# Editing a minibinder against hPLIC-2

The target is the human ubiquitin-like protein hPLIC-2.

Target sequence: MAENGESSGPPRPSRGPAAAQGSAAAPAEPKIIKVTVKTPKEKEEFAVPENSSVQQFKEAISKRFKSQTDQLVLIFAGKILKDQDTLIQHGIHDGLTVHLVIKRDPNSSSVDKYAAALEHHHHHH

Starting binder: SDEIIEELLEILLDIIDNNGKLSPEFKAEYRRKLRRVERKAKEAGDDDETIRAYTEAIRQLLA

This is the structural model for those sequences.
């Protein structure tokens, strides 16, 4: 009958967890809030720092919607948001909705819209 | 309600495109356009948050 070979190395008494200490949790600067951006056709949720400027928020939106930031118009509480403002100034906090209007492209030709739209629907999910 | 939102969007974009050059005549014309669309929304019973948001933004621009 074949034998069972069994290798029995001595157990290594590895002990003493190294004292792991989180030596400094640098305080997390801003909290992340979730803001819904709503267009006539769709809505998307964005996670952004609560102290974001409107310009910074537009930059995140522009990547997702494949638009230039100067084409984005943000509306909250009946007001159009200016780039130098902050989300905090407008009372935009976690769970709220901001409306997005995208300006017409003055250089758009009539025929290229559907080709460009196909390339710009998704950023890189 | 998609038709109403599209009409409000056209009004809003026209105003934004003329930013800084809103004559009293332009404002009066666009206030009439807004009232017509608001009447349509009321008659349709359309109480969409997007319609409210666009309407209020247009009013602010035309103030």
């Amino acid at each position: 009958m074949a034998e069972n070979g069994e290798s029995s190395g001595p157990p290594r008494p590895s002990r003493g967890p190294a004292a792991a200490q989180g030596s400094a949790a640098a305080p997390a600067e801003p909290k992340i809030i979730k803001v819904t951006v709503k267009t006539p056709k769709e809505k998307e949720e964005f996670a952004v720092p609560e102290n974001s400027s409107v310009q910074q928020f537009k930059e995140a939106i522009s990547k997702r919607f494949k638009s230039q930031t100067d084409q984005l118009v943000l509306i909250f509480a009946g007001k159009i948001l200016k780039d130098q403002d902050t989300l905090i100034q407008h009372g935009i906090h976690d769970g709220l909705t901001v409306h997005l209007v995208i300006k017409r492209d003055p250089n758009s030709s009539s025929v290229d819209k559907y080709a460009a739209a196909l390339e710009h629907h998704h950023h890189h999910h | 309600s998609d038709e109403i939102i599209e009409e409000l969007l056209e009004i809003l974009l026209d105003i934004i495109d003329n930013n800084g050059k809103l004559s009293p005549e332009f404002k009066a014309e666009y206030r009439r356009k807004l009232r017509r669309v608001e009447r349509k929304a009321k008659e349709a019973g359309d109480d969409d948050e997007t319609i409210r948001a666009y309407t209020e933004a247009i009013r602010q621009l035309l103030a």

Every structure and outcome below is computed, so treat them as plausible predictions that no measurement has confirmed.

## L9->R, I16->V, E56->A

With L9->R, I16->V and E56->A in place, the predicted binding matches the reference (the best design so far, here the starting binder). In helix 1, R9 keeps leucine's packing on target V101 and adds a hydrogen bond to the target's I102 backbone. The shorter V16 stops packing on target V73 and I80, and binder D14 and D17 lose their salt bridges to target R104. Gains and losses may cancel, and the reference stays.

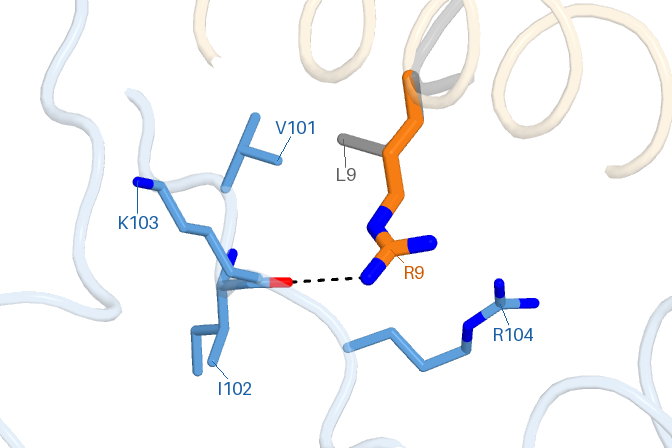
L9->R near target V101 and I102, with the old binder overlaid on the new pose: old side chain gray, new one orange, target residues blue. These views use one predicted model apiece and draw its polar contacts as dashes; the text follows the consensus of the predictions, so the two can differ.

## L13->I, E56->N, L61->Y

Against the reference, the L13->I, E56->N, L61->Y mutant likely loses heavily on binding. Binder L13 lies against target V101 and R104, whereas I13, which branches closer to the backbone, only grazes target K103. Both salt bridges to target R104 disappear, as does binder A57's packing on target I75. Y61 still reaches target I80.

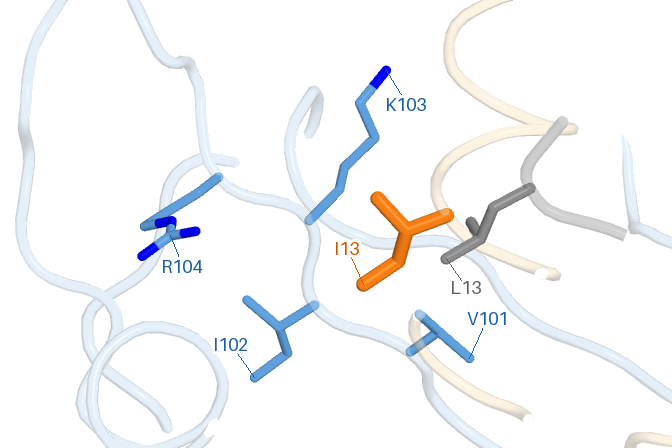
L13->I beside target V101, I102, K103 and R104.

## L13->Y, A57->L, Q60->E

The L13->Y, A57->L, Q60->E mutant deserves a look, because it sharply impairs predicted binding. No reliable pose emerges, so there are no new contacts to read. Binder A57, in helix 3, normally sits against target I75, and a leucine may simply not fit there.

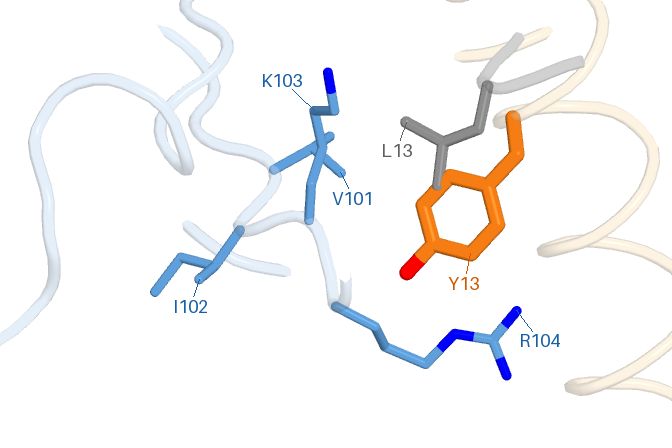
L13->Y with target V101 through R104.

## L9->F, E49->D

When L9->F and E49->D go into the reference, predicted binding is greatly weakened. F9 touches target P40 as well as V101, but binder Y54 loses V101, perhaps displaced by the new ring. D49, one carbon shorter than glutamate, no longer holds target H99. Either edit could be responsible.

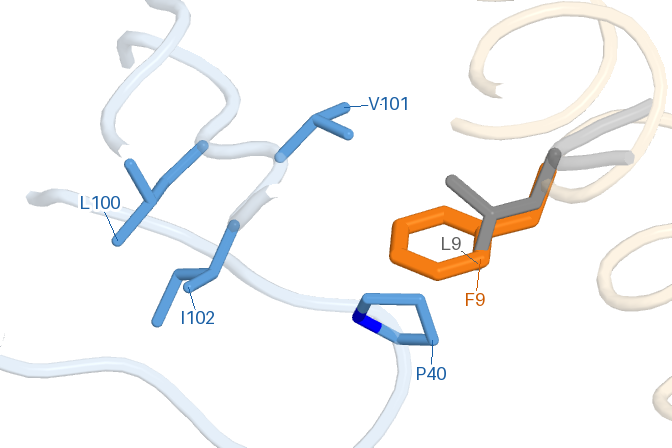
L9->F among target P40, L100, V101 and I102.

## V37->A, E56->A

Here's the deal with V37->A plus E56->A: this mutant is predicted to bind better, and it becomes the reference. Binder position 37, in helix 2, has no steady target contact either way, and A56 only brushes target G78, where glutamate packed. The contacts don't explain the gain, though alanine's preference for helices could help.

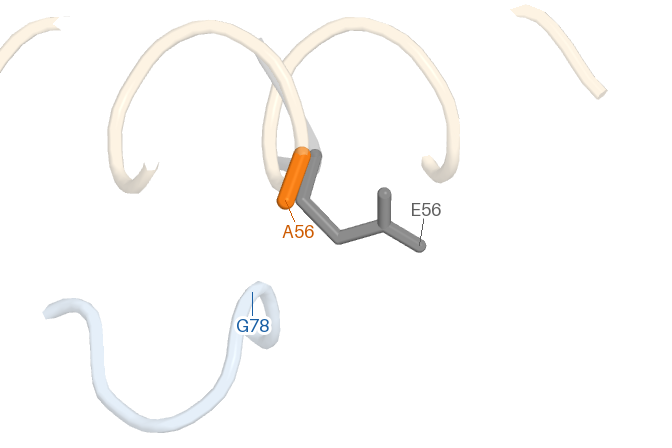
E56->A next to target G78.

## E10->P, D17->V

Next is the binder carrying E10->P and D17->V, which underperforms the reference in predicted binding. Valine cannot keep D17's salt bridge to target R104, and proline tends to disrupt the middle of a helix. The pose shifts, and binder L13 and D14 also let go of that arginine. A new salt bridge from binder D47 to target K38 apparently doesn't compensate.

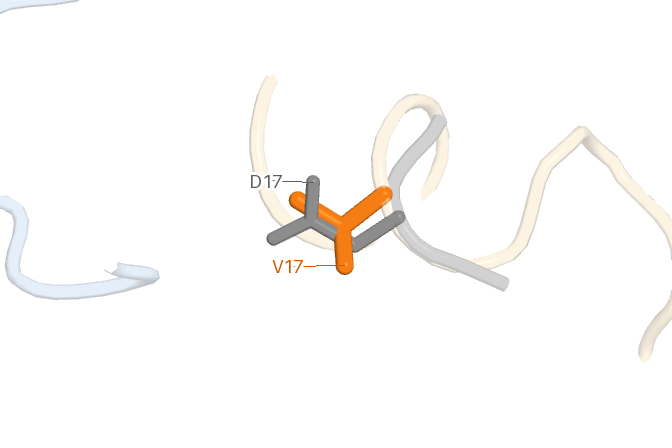
D17->V, with the old binder overlaid on the new pose and no target residue near enough to draw.

## L12->F, E49->D, A57->S

With L12->F, E49->D and A57->S in place, the binder is expected to fall far short of the reference. It takes a different pose, with F12 on target S110, V111 and Y114, and S57 on Y114 instead of I75. D49 again loses target H99, so the original site seems to suit this combination poorly.

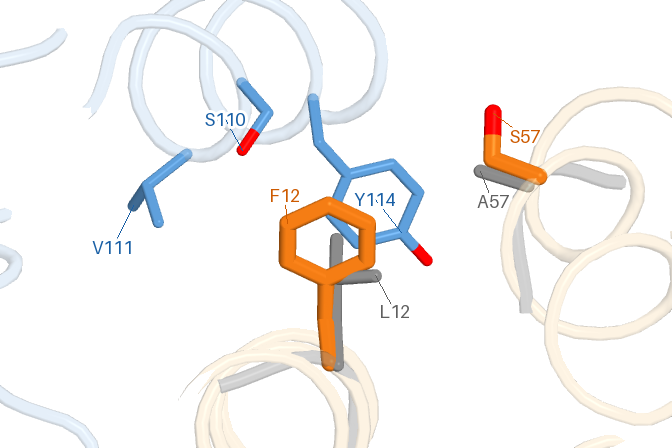
L12->F and A57->S by target S110, V111 and Y114, with the old binder overlaid on the new pose.

## L13->Q, A53->S, Q60->W

Against the reference, the L13->Q, A53->S, Q60->W mutant likely ties on binding and isn't kept. Q13 trades packing on target V101 for hydrogen bonds to the backbone of target I102 and R104. S53 adds a hydrogen bond to target H99, and W60 extends from target K79 onto I80. Polar side chains appear acceptable at binder positions 13 and 53 when they find partners.

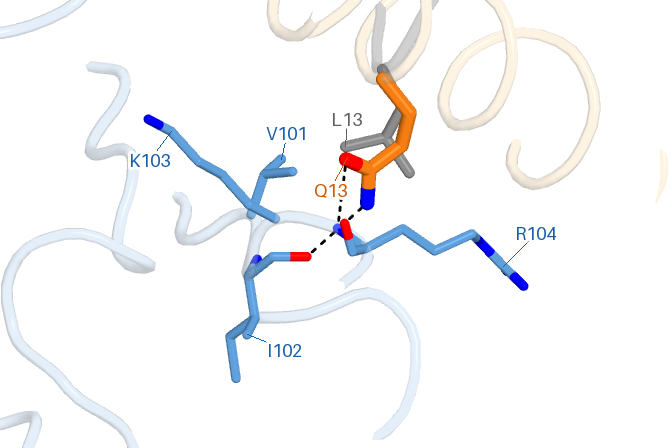
L13->Q alongside target V101, I102, K103 and R104.

## E10->H, L12->T, A56->V

Consider E10->H, L12->T and A56->V, which together badly impair predicted binding. H10 skims target R104 as glutamate did, T12 loses leucine's light touch on target I75, and V56 packs on target G78 as the pose shifts. Threonine and valine both favor helices less than the residues they replace, which may contribute.

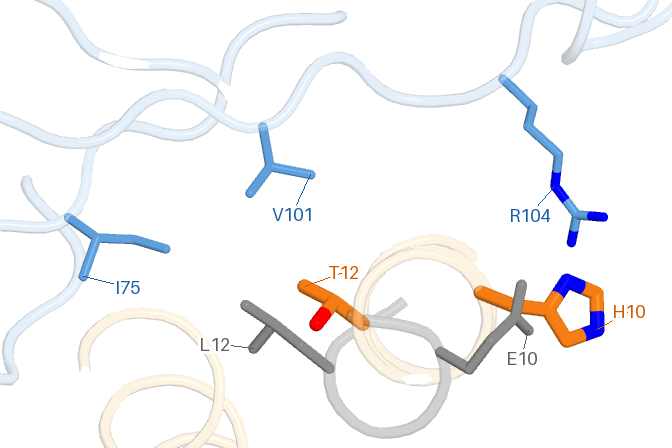
E10->H and L12->T with target I75, V101 and R104.

## L12->F, L13->A, I16->F

When L12->F, L13->A and I16->F are introduced, modelled binding drops steeply. F12 packs on target I75 and V101, and F16 keeps target V73 and K103, but A13 is too short to hold target V101 or R104. The pose shifts, taking binder L9 off target V101 and binder E49 off target H99. The added rings evidently don't make up for those losses.

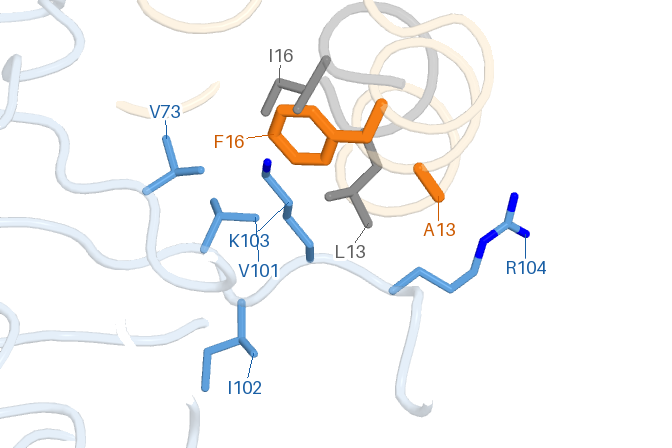
I16->F and L13->A near target V73 and V101 through R104.

## E29->Y, T50->I, Q60->N

As for E29->Y, T50->I and Q60->N, this mutant is predicted to bind better, so all three edits carry forward. Threonine only grazes target K38 and H99, while the more hydrophobic I50 packs on target K38 and P40. N60 swaps packing on target K79 for a hydrogen bond to the target's G78 backbone. Y29 makes no steady contact, so the helix 3 edits are the likelier contributors, though neither is tested alone.

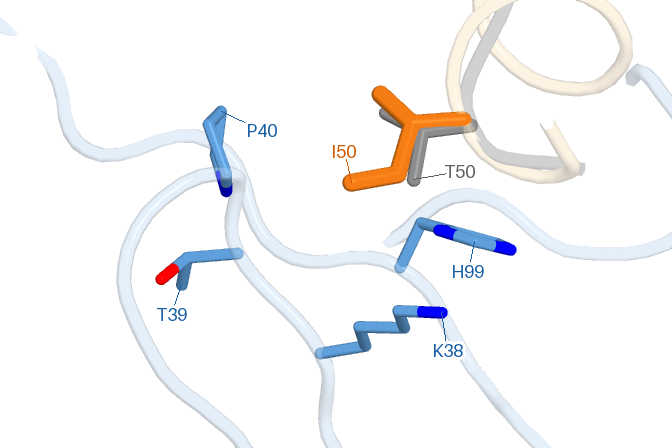
T50->I against target K38, T39, P40 and H99.

## A56->T, A57->H, N60->H

The binder carrying A56->T, A57->H and N60->H does far worse than the reference in predicted binding, and its placement is uncertain. All three positions face the target around I75 and G78. The larger side chains may crowd that stretch and cost binder N60's hydrogen bond.

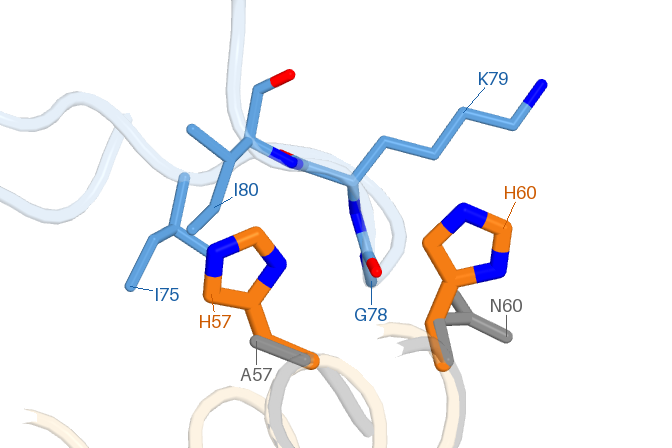
A57->H and N60->H, overlaid on the earlier design's pose, with target I75, G78, K79 and I80.

## L9->K, A63->Q

With L9->K and A63->Q in place, the binder is expected to match the reference, which stays. K9 still packs on target V101, presumably through its hydrocarbon stem, much as arginine does. Q63, at the binder's end, makes no steady contact. A new salt bridge from binder D14 to target K113 brings no net gain.

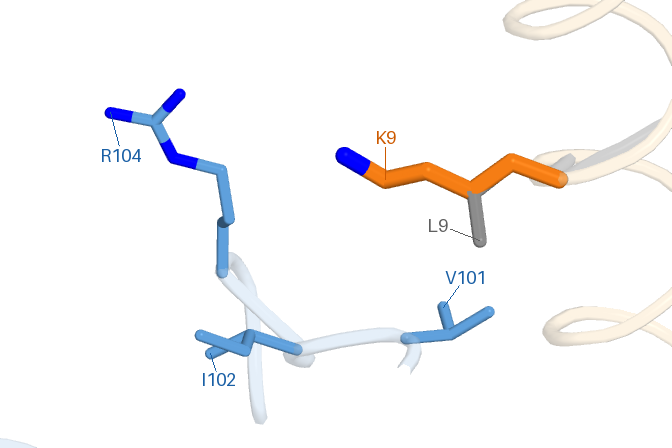
L9->K by target V101, I102 and R104, with the old binder overlaid on the new pose.

## I5->W, I16->W, A53->Y

Against the reference, the I5->W, I16->W, A53->Y mutant likely loses on binding by a wide margin, with no trustworthy pose. Binder I5 normally rests on target P40, I16 on target V73, I80 and K103, and A53 on target H99. Three large aromatics at these established contacts probably overfill the interface.

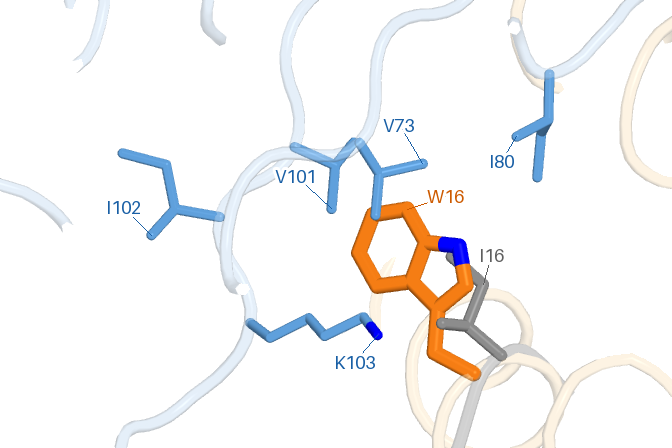
I16->W, overlaid on the earlier design's pose, with target V73, I80 and V101 through K103.

## L9->I, L12->M, A53->V

The L9->I, L12->M, A53->V mutant is instructive because it hardly moves predicted binding. I9 keeps target V101, V53 keeps target H99, and the flexible M12 settles onto target I75, I80 and V101. Binder E49 loses target H99, while binder D14 and D17 gain salt bridges. Modest hydrophobic swaps seem tolerated, but the reference stays.

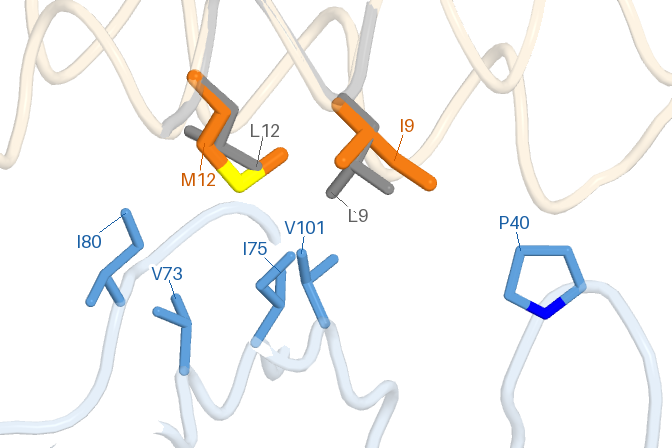
L12->M and L9->I with target P40, V73, I75, I80 and V101, the old binder overlaid on the new pose.

## D2->P, N18->R, Y30->N

When D2->P, N18->R and Y30->N are introduced, predicted binding improves, and this becomes the reference. None of these positions holds a steady target contact before or after, and binder I16 even loses its packing on target I80. The contacts leave the gain unexplained, though an effect on the binder's own fold is possible.

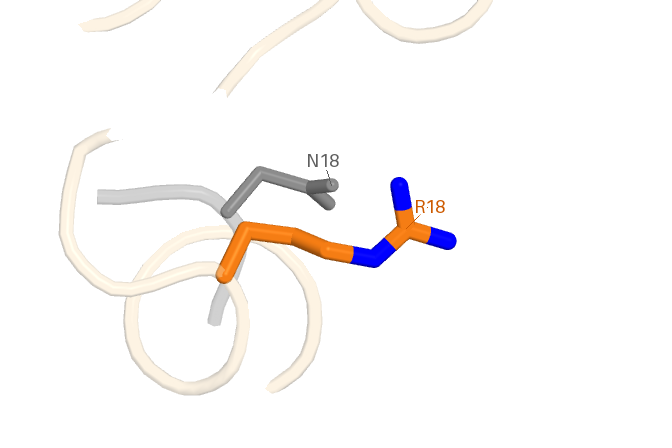
N18->R, with no target residue near enough to draw.

## L13->W, E49->N, I50->Y

Here's the story with L13->W, E49->N and I50->Y: the mutant is predicted to bind much worse. W13 and Y50 keep the old packing and add backbone hydrogen bonds to target I102 and T39, respectively. However, the neutral N49 gives up glutamate's salt bridge to target K38 and only skims target H99, while binder Y54 comes off target P40. Those losses may outweigh the additions.

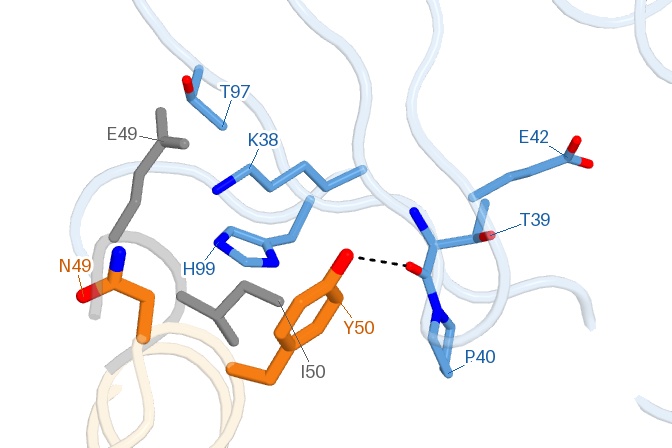
I50->Y and E49->N near target K38, T39, P40, E42, T97 and H99.

## L13->F, D14->L, N60->D

The binder carrying L13->F, D14->L and N60->D falls well below the reference in predicted binding, without a dependable pose. Binder D14 has no steady contact to lose by now, which makes the other edits more suspect. F13 may fit poorly against target V101 and R104, and aspartate lacks the amide with which N60 probably donates its hydrogen bond to target G78.

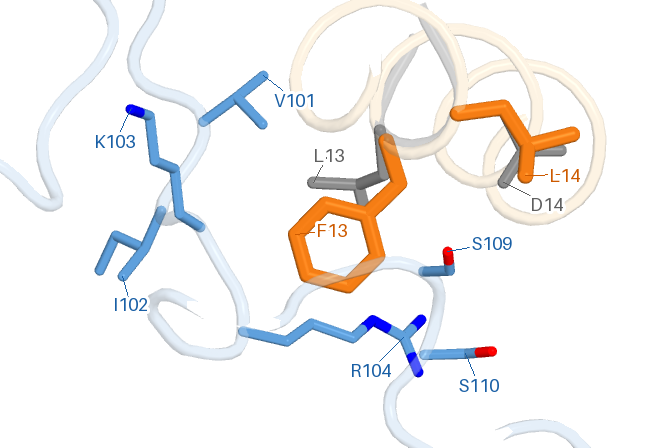
L13->F and D14->L, overlaid on the earlier design's pose, with target V101 through R104, S109 and S110.

## The best design and what hPLIC-2 wants

The best design carries D2->P, N18->R, E29->Y, Y30->N, V37->A, T50->I, E56->A and Q60->N. It is predicted to bind far better than the starting binder, with a confidently modelled interface.

Final binder: SPEIIEELLEILLDIIDRNGKLSPEFKAYNRRKLRRAERKAKEAGDDDEIIRAYTAAIRNLLA

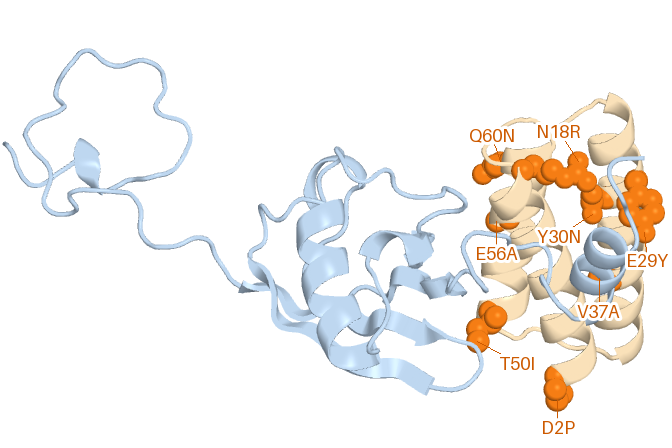
The final complex, with the target pale blue, the binder pale orange and side chains that differ from the start as orange spheres.

The predictions favor medium-sized hydrophobic side chains along helix 1: I5 on target P40, L9 and L13 on target V101, and I16 on target V73. Binder position 9 also accepts isoleucine, lysine or arginine. Position 13 looks choosier, with glutamine the only replacement found in a mutant that holds level. Salt bridges to target R104 appear dispensable, since the final design lacks them.

On helix 3, the predictions favor E49 for its charge and reach toward target K38 and H99, I50 and Y54 over target P40, and L61 on target I80. They also favor a small residue at 53 against target H99, alanine at 56 and 57 by target G78 and I75, and an amide at 60 for the target's G78 backbone.

They argue against aromatics at binder positions 9, 12, 13 and 16, shortening E49, replacing A57, acids at 60, and proline in the middle of helix 1. Every mutant combines several edits, so these single-position lessons remain inferences.